# Antibody Fv against a clostridial ArsR protein

The target is a regulatory protein from Clostridia, a member of the ArsR family. The site combines helices, strands and loops, and it mixes charged side chains with exposed backbone and hydrophobic patches.

Target sequence: MGNDIFALQAGILKALGHPTRIRIVEQLRGGERCVCEIMADIGLEQSNTSQHLAVLKRAGVLGSRKDGMRVMYWVRRPEVFGMMDILREMLTRQAREQLRLLGRE

Starting Fv: VH: EVQLVESGGGLVQPGGSLRLSCAASGFTKSDNYVHWVRQAPGKGLEWVASIYPSSGWTSYADSVKGRFTISADTSKNTAYLQMNSLRAEDTAVYYCARTPDYDDGGRPAHYGMQYWGQGTLVTVSS VL: DIQMTQSPSSLSASVGDRVTITCRASQSIYYGLAWYQQKPGKAPKLLIYSASRLQSGVPSRFSGSRSGTDFTLTISSLQPEDFATYYCQQYAYLPRTFGQGTKVEIK

A model of the two together, with the target as the first chain:
Amino acid sequence: MGNDIFALQAGILKALGHPTRIRIVEQLRGGERCVCEIMADIGLEQSNTSQHLAVLKRAGVLGSRKDGMRVMYWVRRPEVFGMMDILREMLTRQAREQLRLLGRE
Amino acid sequence: EVQLVESGGGLVQPGGSLRLSCAASGFTKSDNYVHWVRQAPGKGLEWVASIYPSSGWTSYADSVKGRFTISADTSKNTAYLQMNSLRAEDTAVYYCARTPDYDDGGRPAHYGMQYWGQGTLVTVSS
Amino acid sequence: DIQMTQSPSSLSASVGDRVTITCRASQSIYYGLAWYQQKPGKAPKLLIYSASRLQSGVPSRFSGSRSGTDFTLTISSLQPEDFATYYCQQYAYLPRTFGQGTKVEIK
């Protein structure tokens, strides 16, 4: 494993830096899901969804396991959900400040 | 086999403090979320707080933020809820619950509260 | 906060009946929903996680389903031991929130 913490951090952030991959991570808040279930909720092409899952897995964000004929994915580290929650809070606060400055609160 | 045992409940006056404990036994070696969930007499369930002990990530219900502190001692396999500035509306049975990272079959965490203690009653009354 | 609206608040049914309890989330929680059973004086017991996955040791007459933000717990053939209060709970987002509960009474 590399000793450059900044490169490791950047790798995870690059993997999360796509709207589709954020949506995939959000779906997995409920626990592991198979590829078919993920595709159904995202509404994207199968090959495109599989490419995004591969990016997330290579970065260590997702784990995978075979369950019969299905491949199951889950978020390996609950801290990833914490990161998403912090970003949501930050964006929500930003939007409220804009509404307050425009007098719509 | 798996057991969670809460302790530390009791009668306390408003403004007082209590510390609840949740001792765990029978778990395999895995990380897990620890939760406190409360139930006022005759009422439904209310989530209070959670901690993921290995990272120290905590979260709280708005009704308890600034007054309650969740913590864990992984060496003792015990979680705590420090309750300060108690109010009458904090009166409830307090349950400890846990979500393991992996079950005994090696399945990843499903984030449901799989294990529950028996509950400990906290009464806040003059 | 995500409000979980559970219905009905109570119901009465006979042994052998098919019972359906509904829970609606105020926004998408994807599959981050659990169902619990609680009997008087006891701690809750996990029945269903991830909206539709049956917890180990739970009888197969219990099932869960999702349609968008609508979630359903079904008991295919009600048994006397199913007298209890049932709660849904979302765990997708903070704060984690429960429905108000559905009390199931057996005639």
């Amino acid at each position: 494993m590399g000793n450059d913490i900044f490169a490791l951090q950047a790798g995870i952030l690059k993997a999360l830096g796509h709207p589709t991959r954020i949506r995939i991570v959000e779906q997995l808040r409920g626990g592991e899901r198979c590829v078919c279930e993920i595709m159904a909720d995202i509404g994207l092409e199968q090959s495109n969804t599989s490419q995004h899952l591969a990016v997330l897995k290579r970065a260590g964000v997702l784990g995978s396991r075979k369950d019969g004929m299905r491949v199951m994915y889950w978020v390996r580290r609950p801290e990833v959900f914490g990161m998403m929650d912090i970003l949501r809070e930050m964006l929500t606060r930003q939007a409220r400040e804009q509404l307050r400055l425009l007098g719509r609160e | 086999e798996v057991q969670l045992v809460e302790s530390g409940g009791g009668l306390v006056q408003p403004g007082g403090s209590l510390r609840l404990s949740c001792a765990a036994s029978g778990f395999t070696k895995s990380d897990n979320y620890v939760h406190w969930v409360r139930q006022a007499p005759g009422k439904g369930l209310e989530w209070v707080a959670s901690i993921y002990p290995s990272s120290g990530w905590t979260s709280y219900a708005d009704s308890v933020k600034g007054r309650f502190t969740i913590s864990a001692d992984t060496s003792k396999n015990t979680a705590y809820l420090q309750m300060n500035s108690l109010r009458a509306e904090d009166t409830a049975v307090y349950y400890c619950a846990r979500t393991p990272d992996y079950d005994d079959g090696g399945r990843p965490a499903h984030y449901g509260m799989q294990y529950w203690g028996q509950g400990t009653l906290v009464t806040v009354s003059s | 906060d995500i409000q979980m609206t559970q219905s009905p608040s109570s119901l009465s049914a006979s042994v052998g009946d098919r019972v359906t309890i509904t829970c609606r989330a105020s926004q998408s929680i994807y599959y981050g929903l659990a169902w619990y059973q609680q009997k008087p004086g006891k701690a809750p017991k996990l029945l269903i996680y991830s909206a539709s996955r049956l917890q180990s040791g739970v009888p197969s007459r219990f099932s869960g389903s999702r349609s968008g933000t609508d979630f359903t717990l079904t008991i295919s053939s009600l048994q006397p031991e199913d007298f209890a209060t049932y709660y849904c709970q979302q765990y997708a987002y903070l704060p984690r929130t429960f429905g108000q509960g559905t009390k199931v009474e057996i005639k």

Numbering is sequential along each chain, and binder residues are marked heavy or light. All structures and binding effects here are computed, and no design has been made or tested.

At the start, the light chain lies mainly along target Glu26 to Arg33, a stretch that includes a loop with two adjacent glycines. The heavy chain covers target Trp74 and the helix beginning at Pro78. Each mutant is built on the running best, initially the starting Fv, and compared with it.

## The glycine loop and its neighbours

The first mutant carries light A92S in CDR-L3, where alanine rests against target Arg29 and hydrogen-bonds to it through its own backbone. In this binder, the edit does not appreciably alter predicted binding, and it is not kept. Serine makes the same contacts, probably because a backbone bond survives so small a change of side chain.

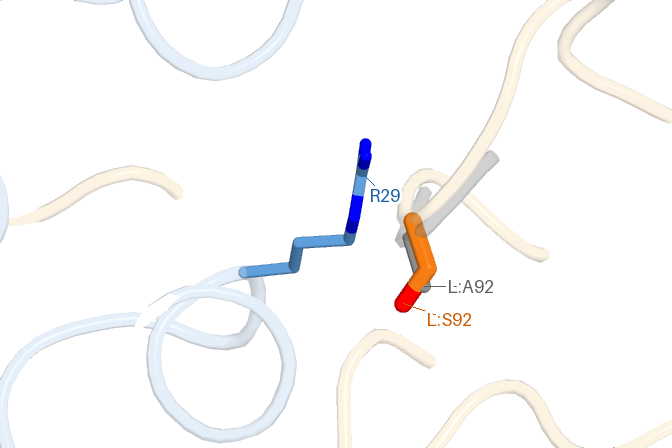
Light A92S beside target Arg29, with the old side chain gray, the new one orange and the target blue. Dashes in these pictures mark polar contacts in a single prediction; the text counts only contacts that most of the models share.

Light Y31F and Y91L come together. In CDR-L1, Tyr31 lies against target Arg33 and Asp41, while Tyr91 in CDR-L3 covers target Gly30 and hydrogen-bonds to its backbone. Predicted affinity for the target: worsened. The pair is dropped, and the complex cannot be modelled reliably. Both edits remove a hydroxyl, so lost polar contacts are a plausible cause, but neither edit is isolated.

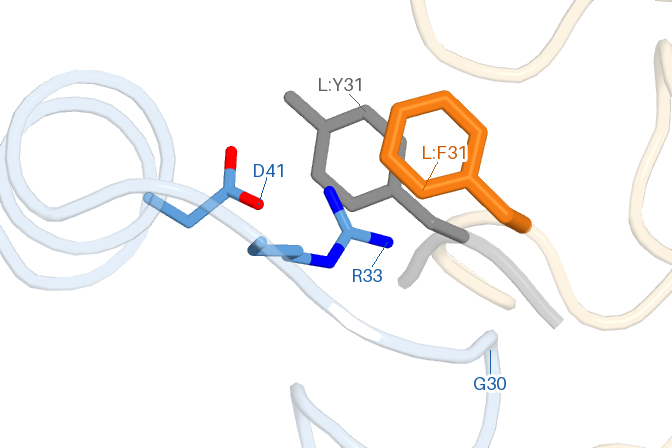
Light Y31F with target Gly30, Arg33 and Asp41.

Heavy Y111H changes a CDR-H3 tyrosine that contacts target Phe81. Against the target, it makes for a worse predicted binder and is set aside. The new contacts are uncertain. Histidine is smaller and more polar than tyrosine, and may cover this hydrophobic spot less well.

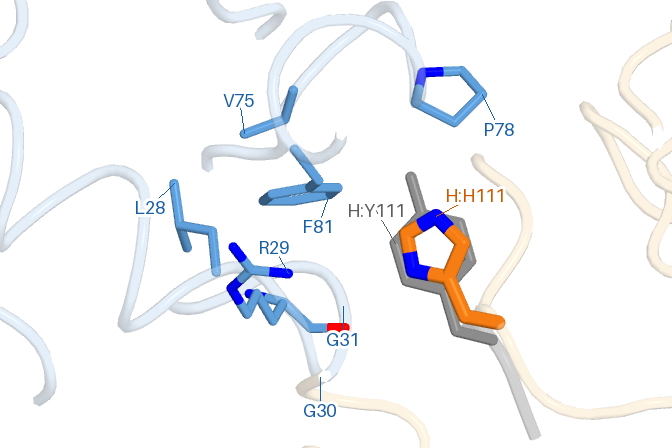
Heavy Y111H among target Arg29, Val75, Pro78 and Phe81.

Heavy Y111T replaces the same neighbour of target Phe81, this time alongside heavy A109K, where alanine only grazes target Gly31 and Glu32. The prediction is that these edits render the binder less potent at binding than the running best, so neither is kept. No dependable structure emerges. The lysine may contribute, but both mutants lacking heavy Tyr111 lose ground, which suggests that its large ring matters.

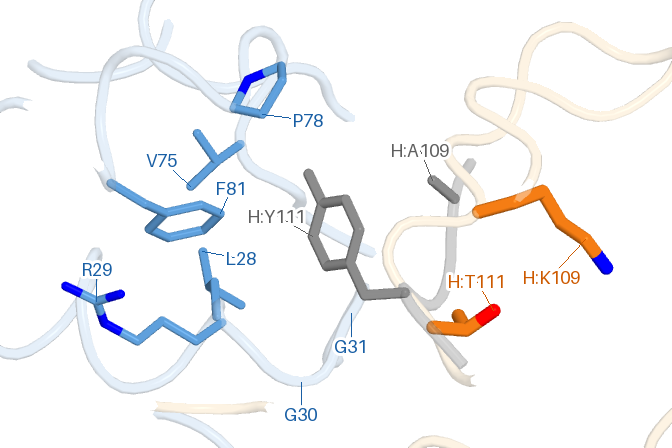
Heavy Y111T and A109K with target Gly31, Val75, Pro78 and Phe81.

Light A92D puts an acid in place of the alanine whose backbone bonds to target Arg29. According to the prediction, it makes the binder worse at holding the target, and the starting Fv remains the running best. The binder's placement is too uncertain to show a salt bridge. Since serine is tolerated, the position may lack room for a carboxylate or shield it from water at too high a cost.

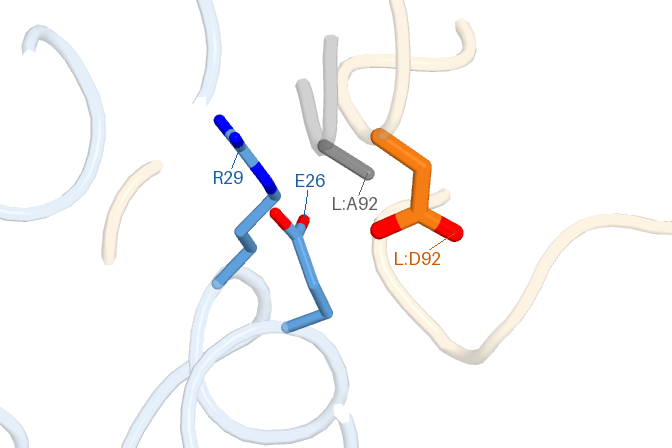
Light A92D near target Glu26 and Arg29.

## CDR-H3 and CDR-L1

The next mutant combines heavy P108K with light Y30K. The proline sits against target Trp74, and the tyrosine against target Glu26 and Gln27. With these edits the binder's predicted affinity rises, and both enter the running best.

Neither lysine makes much contact: heavy Lys108 brushes target Glu32 and Arg65, and light Lys30 brushes target Glu26 and Gln27. However, heavy Ala109 now meets target Trp74 and forms a backbone-to-backbone hydrogen bond with Glu32. Heavy Tyr111 reaches target Gly30, and the close approach of like charges between heavy Arg107 and target Arg65 disappears. Removing proline may let CDR-H3 settle differently, and lysines may suit the nearby glutamates, though the credit cannot be divided.

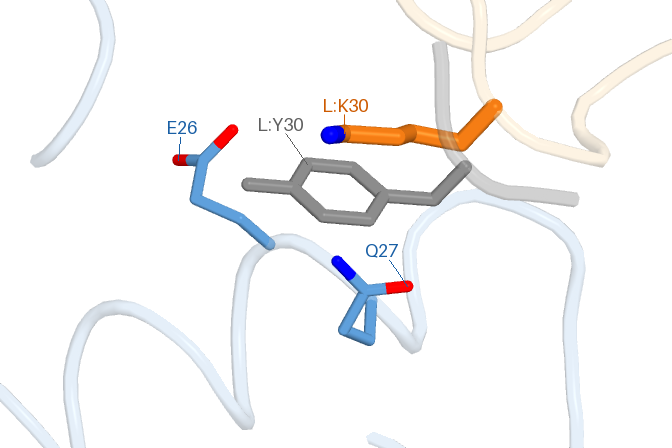
Light Y30K beside target Glu26 and Gln27.

Heavy Y102I alters a CDR-H3 tyrosine touching target Trp74, while light Y91L again replaces the tyrosine bonded to target Gly30. In this binder, the pair sharply reduces predicted binding and is discarded. The model gives no trustworthy arrangement. Light Y91L has now appeared in two losing mutants, which casts suspicion on it without clearing the isoleucine.

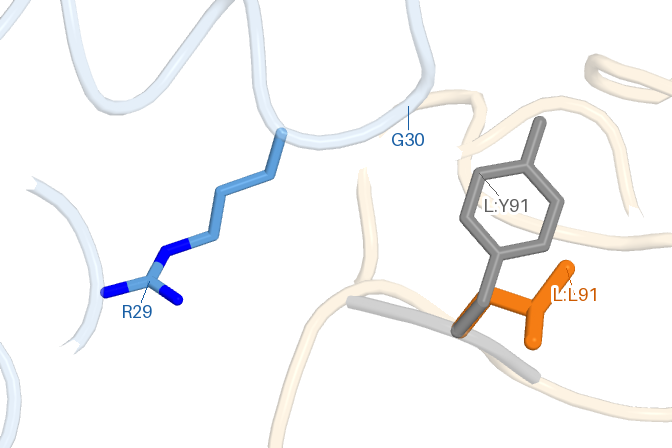
Light Y91L with target Arg29 and Gly30.

Heavy Y102V, at the same contact with target Trp74, is paired with light Y31H, whose tyrosine leans on target Arg33. Predicted affinity for the target: improved. Both edits are carried forward.

Heavy Val102 touches target Trp74 and Arg76, and its backbone hydrogen-bonds to Trp74. Light His31 bonds to the backbone of target Gln27 and Gly31 and contacts Leu28, Gly30 and Arg33. Smaller side chains may let both binder loops approach closely enough to form these bonds, although either edit could account for most of the gain.

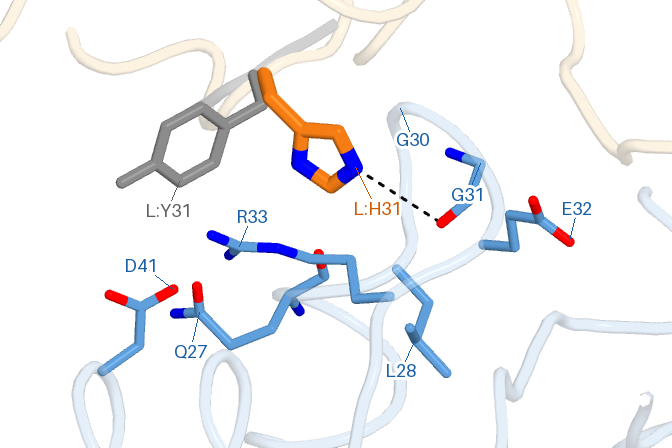
Light Y31H among target Gln27, Leu28, Gly30, Gly31 and Arg33.

## The helix at target Pro78

Heavy Y52W enlarges a CDR-H2 ring that by now lies over target Pro78 and Glu79. Against the target, it makes for an essentially unchanged binder in the prediction, so tyrosine stays. Tryptophan retains only the Pro78 contact, and heavy Tyr111 loses touch with target Gly30. An aromatic face against the proline may be all this position needs.

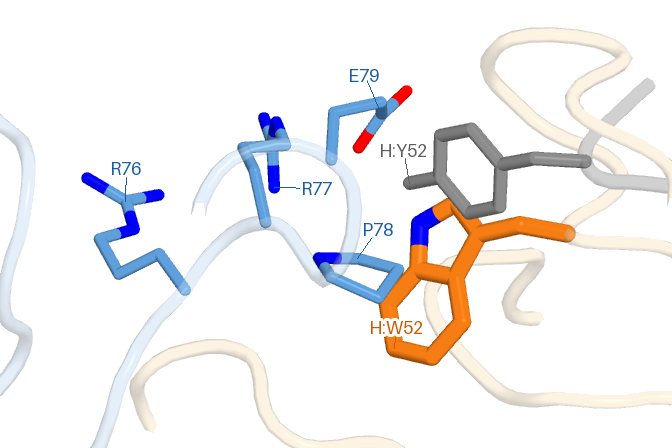
Heavy Y52W beside target Arg76, Arg77, Pro78 and Glu79.

Heavy Y33D replaces a CDR-H1 tyrosine that also contacts target Pro78. The edit is expected to render the binder more potent at binding than the running best, and it is adopted. Aspartate hardly reaches the proline, but heavy Ser54 gains a hydrogen bond to target Arg77. The benefit may be indirect: less bulk could let CDR-H2 shift, and a negative charge could suit the target's nearby arginines.

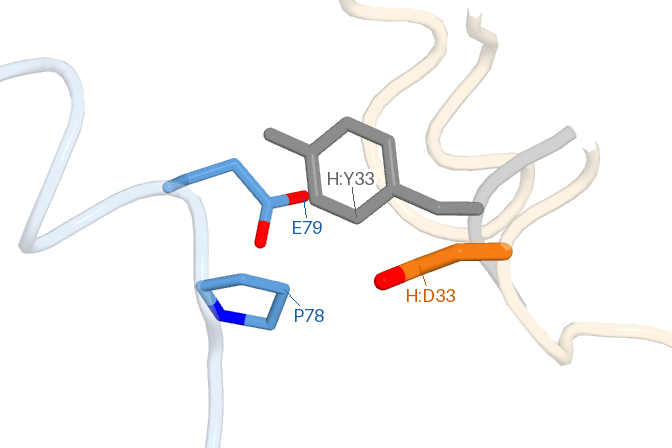
Heavy Y33D with target Pro78 and Glu79.

## The stretch from target Glu26 to Glu32

Heavy H110K changes a CDR-H3 histidine that only skims target Gly30 and Gly31. According to the prediction, it makes the binder far worse at holding the target, and histidine stays. Lysine finds no stable partner. Heavy Val102 loses its backbone bond to target Trp74, heavy Asp103 its salt bridge to target Arg76, and heavy Lys108 its contact with target Glu32. The histidine may therefore support the shape of CDR-H3 despite touching the target so little.

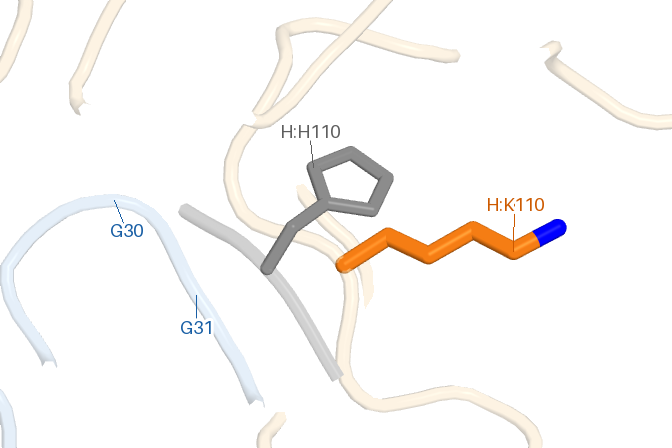
Heavy H110K near target Gly30 and Gly31.

Light K30Y restores the original tyrosine, together with light Y93W in CDR-L3. Beforehand, light Lys30 contacts target Glu26, while light Tyr93 hydrogen-bonds to that glutamate and rests on target Arg29. With these edits the binder's predicted affinity falls, and neither is retained.

Light Tyr30 touches target Glu26, Gln27 and Arg29, and light Trp93 touches target Arg29, Asp85 and Arg88. Light Arg53 also gains a salt bridge to target Glu32 and is no longer close to target Arg70. However, the hydrogen bond to target Glu26 is gone, as is a bond from the heavy Ala109 backbone to target Glu32. Those bonds may be worth more than the broader contact.

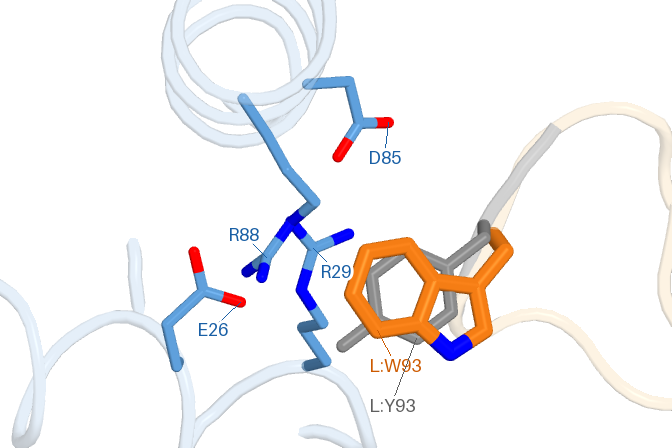
Light Y93W among target Glu26, Arg29, Asp85 and Arg88.

## The stretch from target Trp74 to Glu79

Heavy Y52F removes the hydroxyl from the ring covering target Pro78 and Glu79. In this binder, it leaves predicted binding about the same and is not adopted. Phenylalanine keeps both contacts. With three aromatic residues performing alike, the hydroxyl appears dispensable.

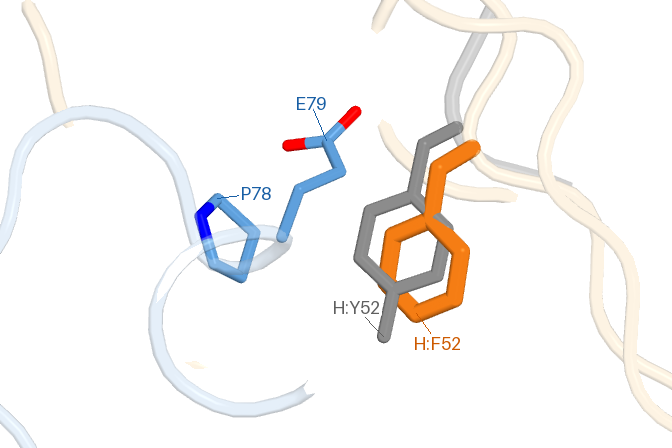
Heavy Y52F beside target Pro78 and Glu79.

Heavy D103N neutralizes a CDR-H3 aspartate that lies against target Arg76 and forms a salt bridge with it. Computed affinity for the target: improved. The edit joins the running best.

Asparagine stays against target Arg76 and hydrogen-bonds to its backbone and to Trp74, while heavy Val102 gives up its contact with that arginine. An amide can both donate and accept hydrogen bonds, whereas a carboxylate only accepts them. That versatility seems to outweigh the lost charge pair.

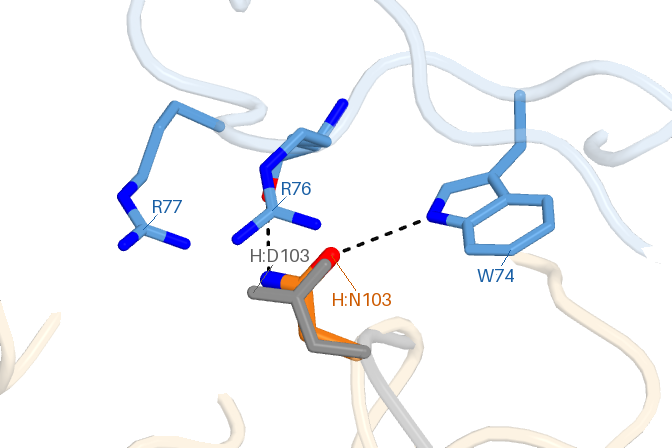
Heavy D103N with target Trp74, Arg76 and Arg77.

Heavy Y52F and H110K are then combined, changing the tyrosine over target Pro78 and Glu79 and the histidine at the edge of target Gly30 and Gly31. Against the target, they make for a far worse predicted binder and are rejected. Phenylalanine touches only Pro78, and lysine has no lasting contact. Heavy Val102 and Asn103 lose interactions with target Trp74, and heavy Arg107 loses its backbone bond to target Arg65. Given how each edit behaves alone, H110K is the likely cause.

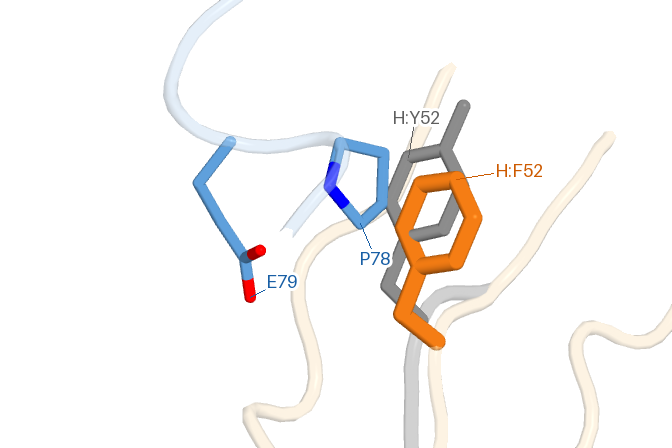
Heavy Y52F with target Pro78 and Glu79.

## CDR-L3

Light Y91H and Y93D replace two hydrogen-bonding tyrosines. Light Tyr91 bonds to the backbone of target Gly30, and light Tyr93 bonds to target Glu26 while touching Arg29. The pair is predicted to render the binder much less potent at binding than the running best, and it is dropped. The new contacts cannot be assigned with confidence. Histidine may be too short to reach the glycine, and aspartate may repel the glutamate, but the two effects are not separated.

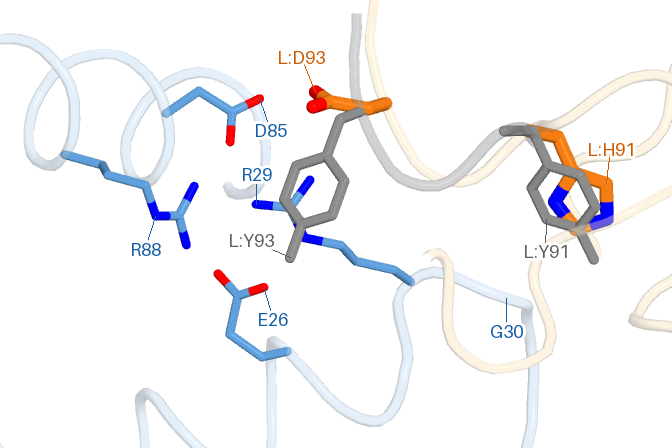
Light Y91H and Y93D with target Glu26, Arg29, Gly30, Asp85 and Arg88.

## The whole interface

The best design is the mutant that introduces heavy D103N. It carries heavy Y33D, Y102V, D103N and P108K with light Y30K and Y31H. It is predicted to bind far better than the starting Fv, and its interface is modelled with confidence.

Final Fv: VH: EVQLVESGGGLVQPGGSLRLSCAASGFTKSDNDVHWVRQAPGKGLEWVASIYPSSGWTSYADSVKGRFTISADTSKNTAYLQMNSLRAEDTAVYYCARTPDVNDGGRKAHYGMQYWGQGTLVTVSS VL: DIQMTQSPSSLSASVGDRVTITCRASQSIKHGLAWYQQKPGKAPKLLIYSASRLQSGVPSRFSGSRSGTDFTLTISSLQPEDFATYYCQQYAYLPRTFGQGTKVEIK

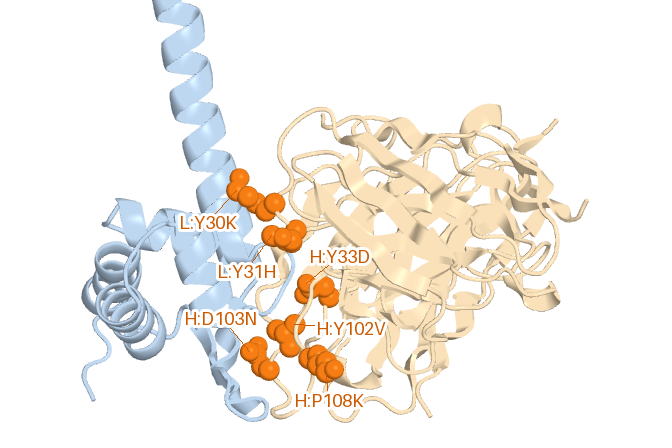
The final complex, with the target pale blue, the binder pale orange and side chains that differ from the start as orange spheres.

The predictions favor a CDR-H3 that hydrogen-bonds closely along the target, often through backbone atoms. Around target Trp74 and Arg76, this means a compact valine at heavy 102 and a neutral amide at heavy 103. Heavy Lys108 and Ala109 meet target Glu32, and heavy Arg107 bonds through its backbone to target Arg65. Heavy 111 is best left as tyrosine, which spans target Arg29, Gly31, Pro78 and Phe81 and bonds to the backbone of Val75. Near target Pro78, heavy 52 accepts any of the aromatic residues tried, heavy 33 favors aspartate over tyrosine, and heavy Ser55 bonds to target Glu79.

On the light chain, the predictions favor tyrosines at 91 and 93 for their bonds to target Gly30 and Glu26, with a small, uncharged residue at 92. Light Lys30 sits against target Glu26, and light His31 ends up bonded to target Arg33. These two, like heavy Val102 and Lys108, are supported only as members of paired edits.

The changes to avoid are lysine at heavy 110, smaller polar residues at heavy 111, aspartate at light 92 and, on the evidence of paired edits, replacement of the CDR-L3 tyrosines. At this site, well-placed hydrogen bonds appear to do more for predicted binding than added bulk or simple charge matching.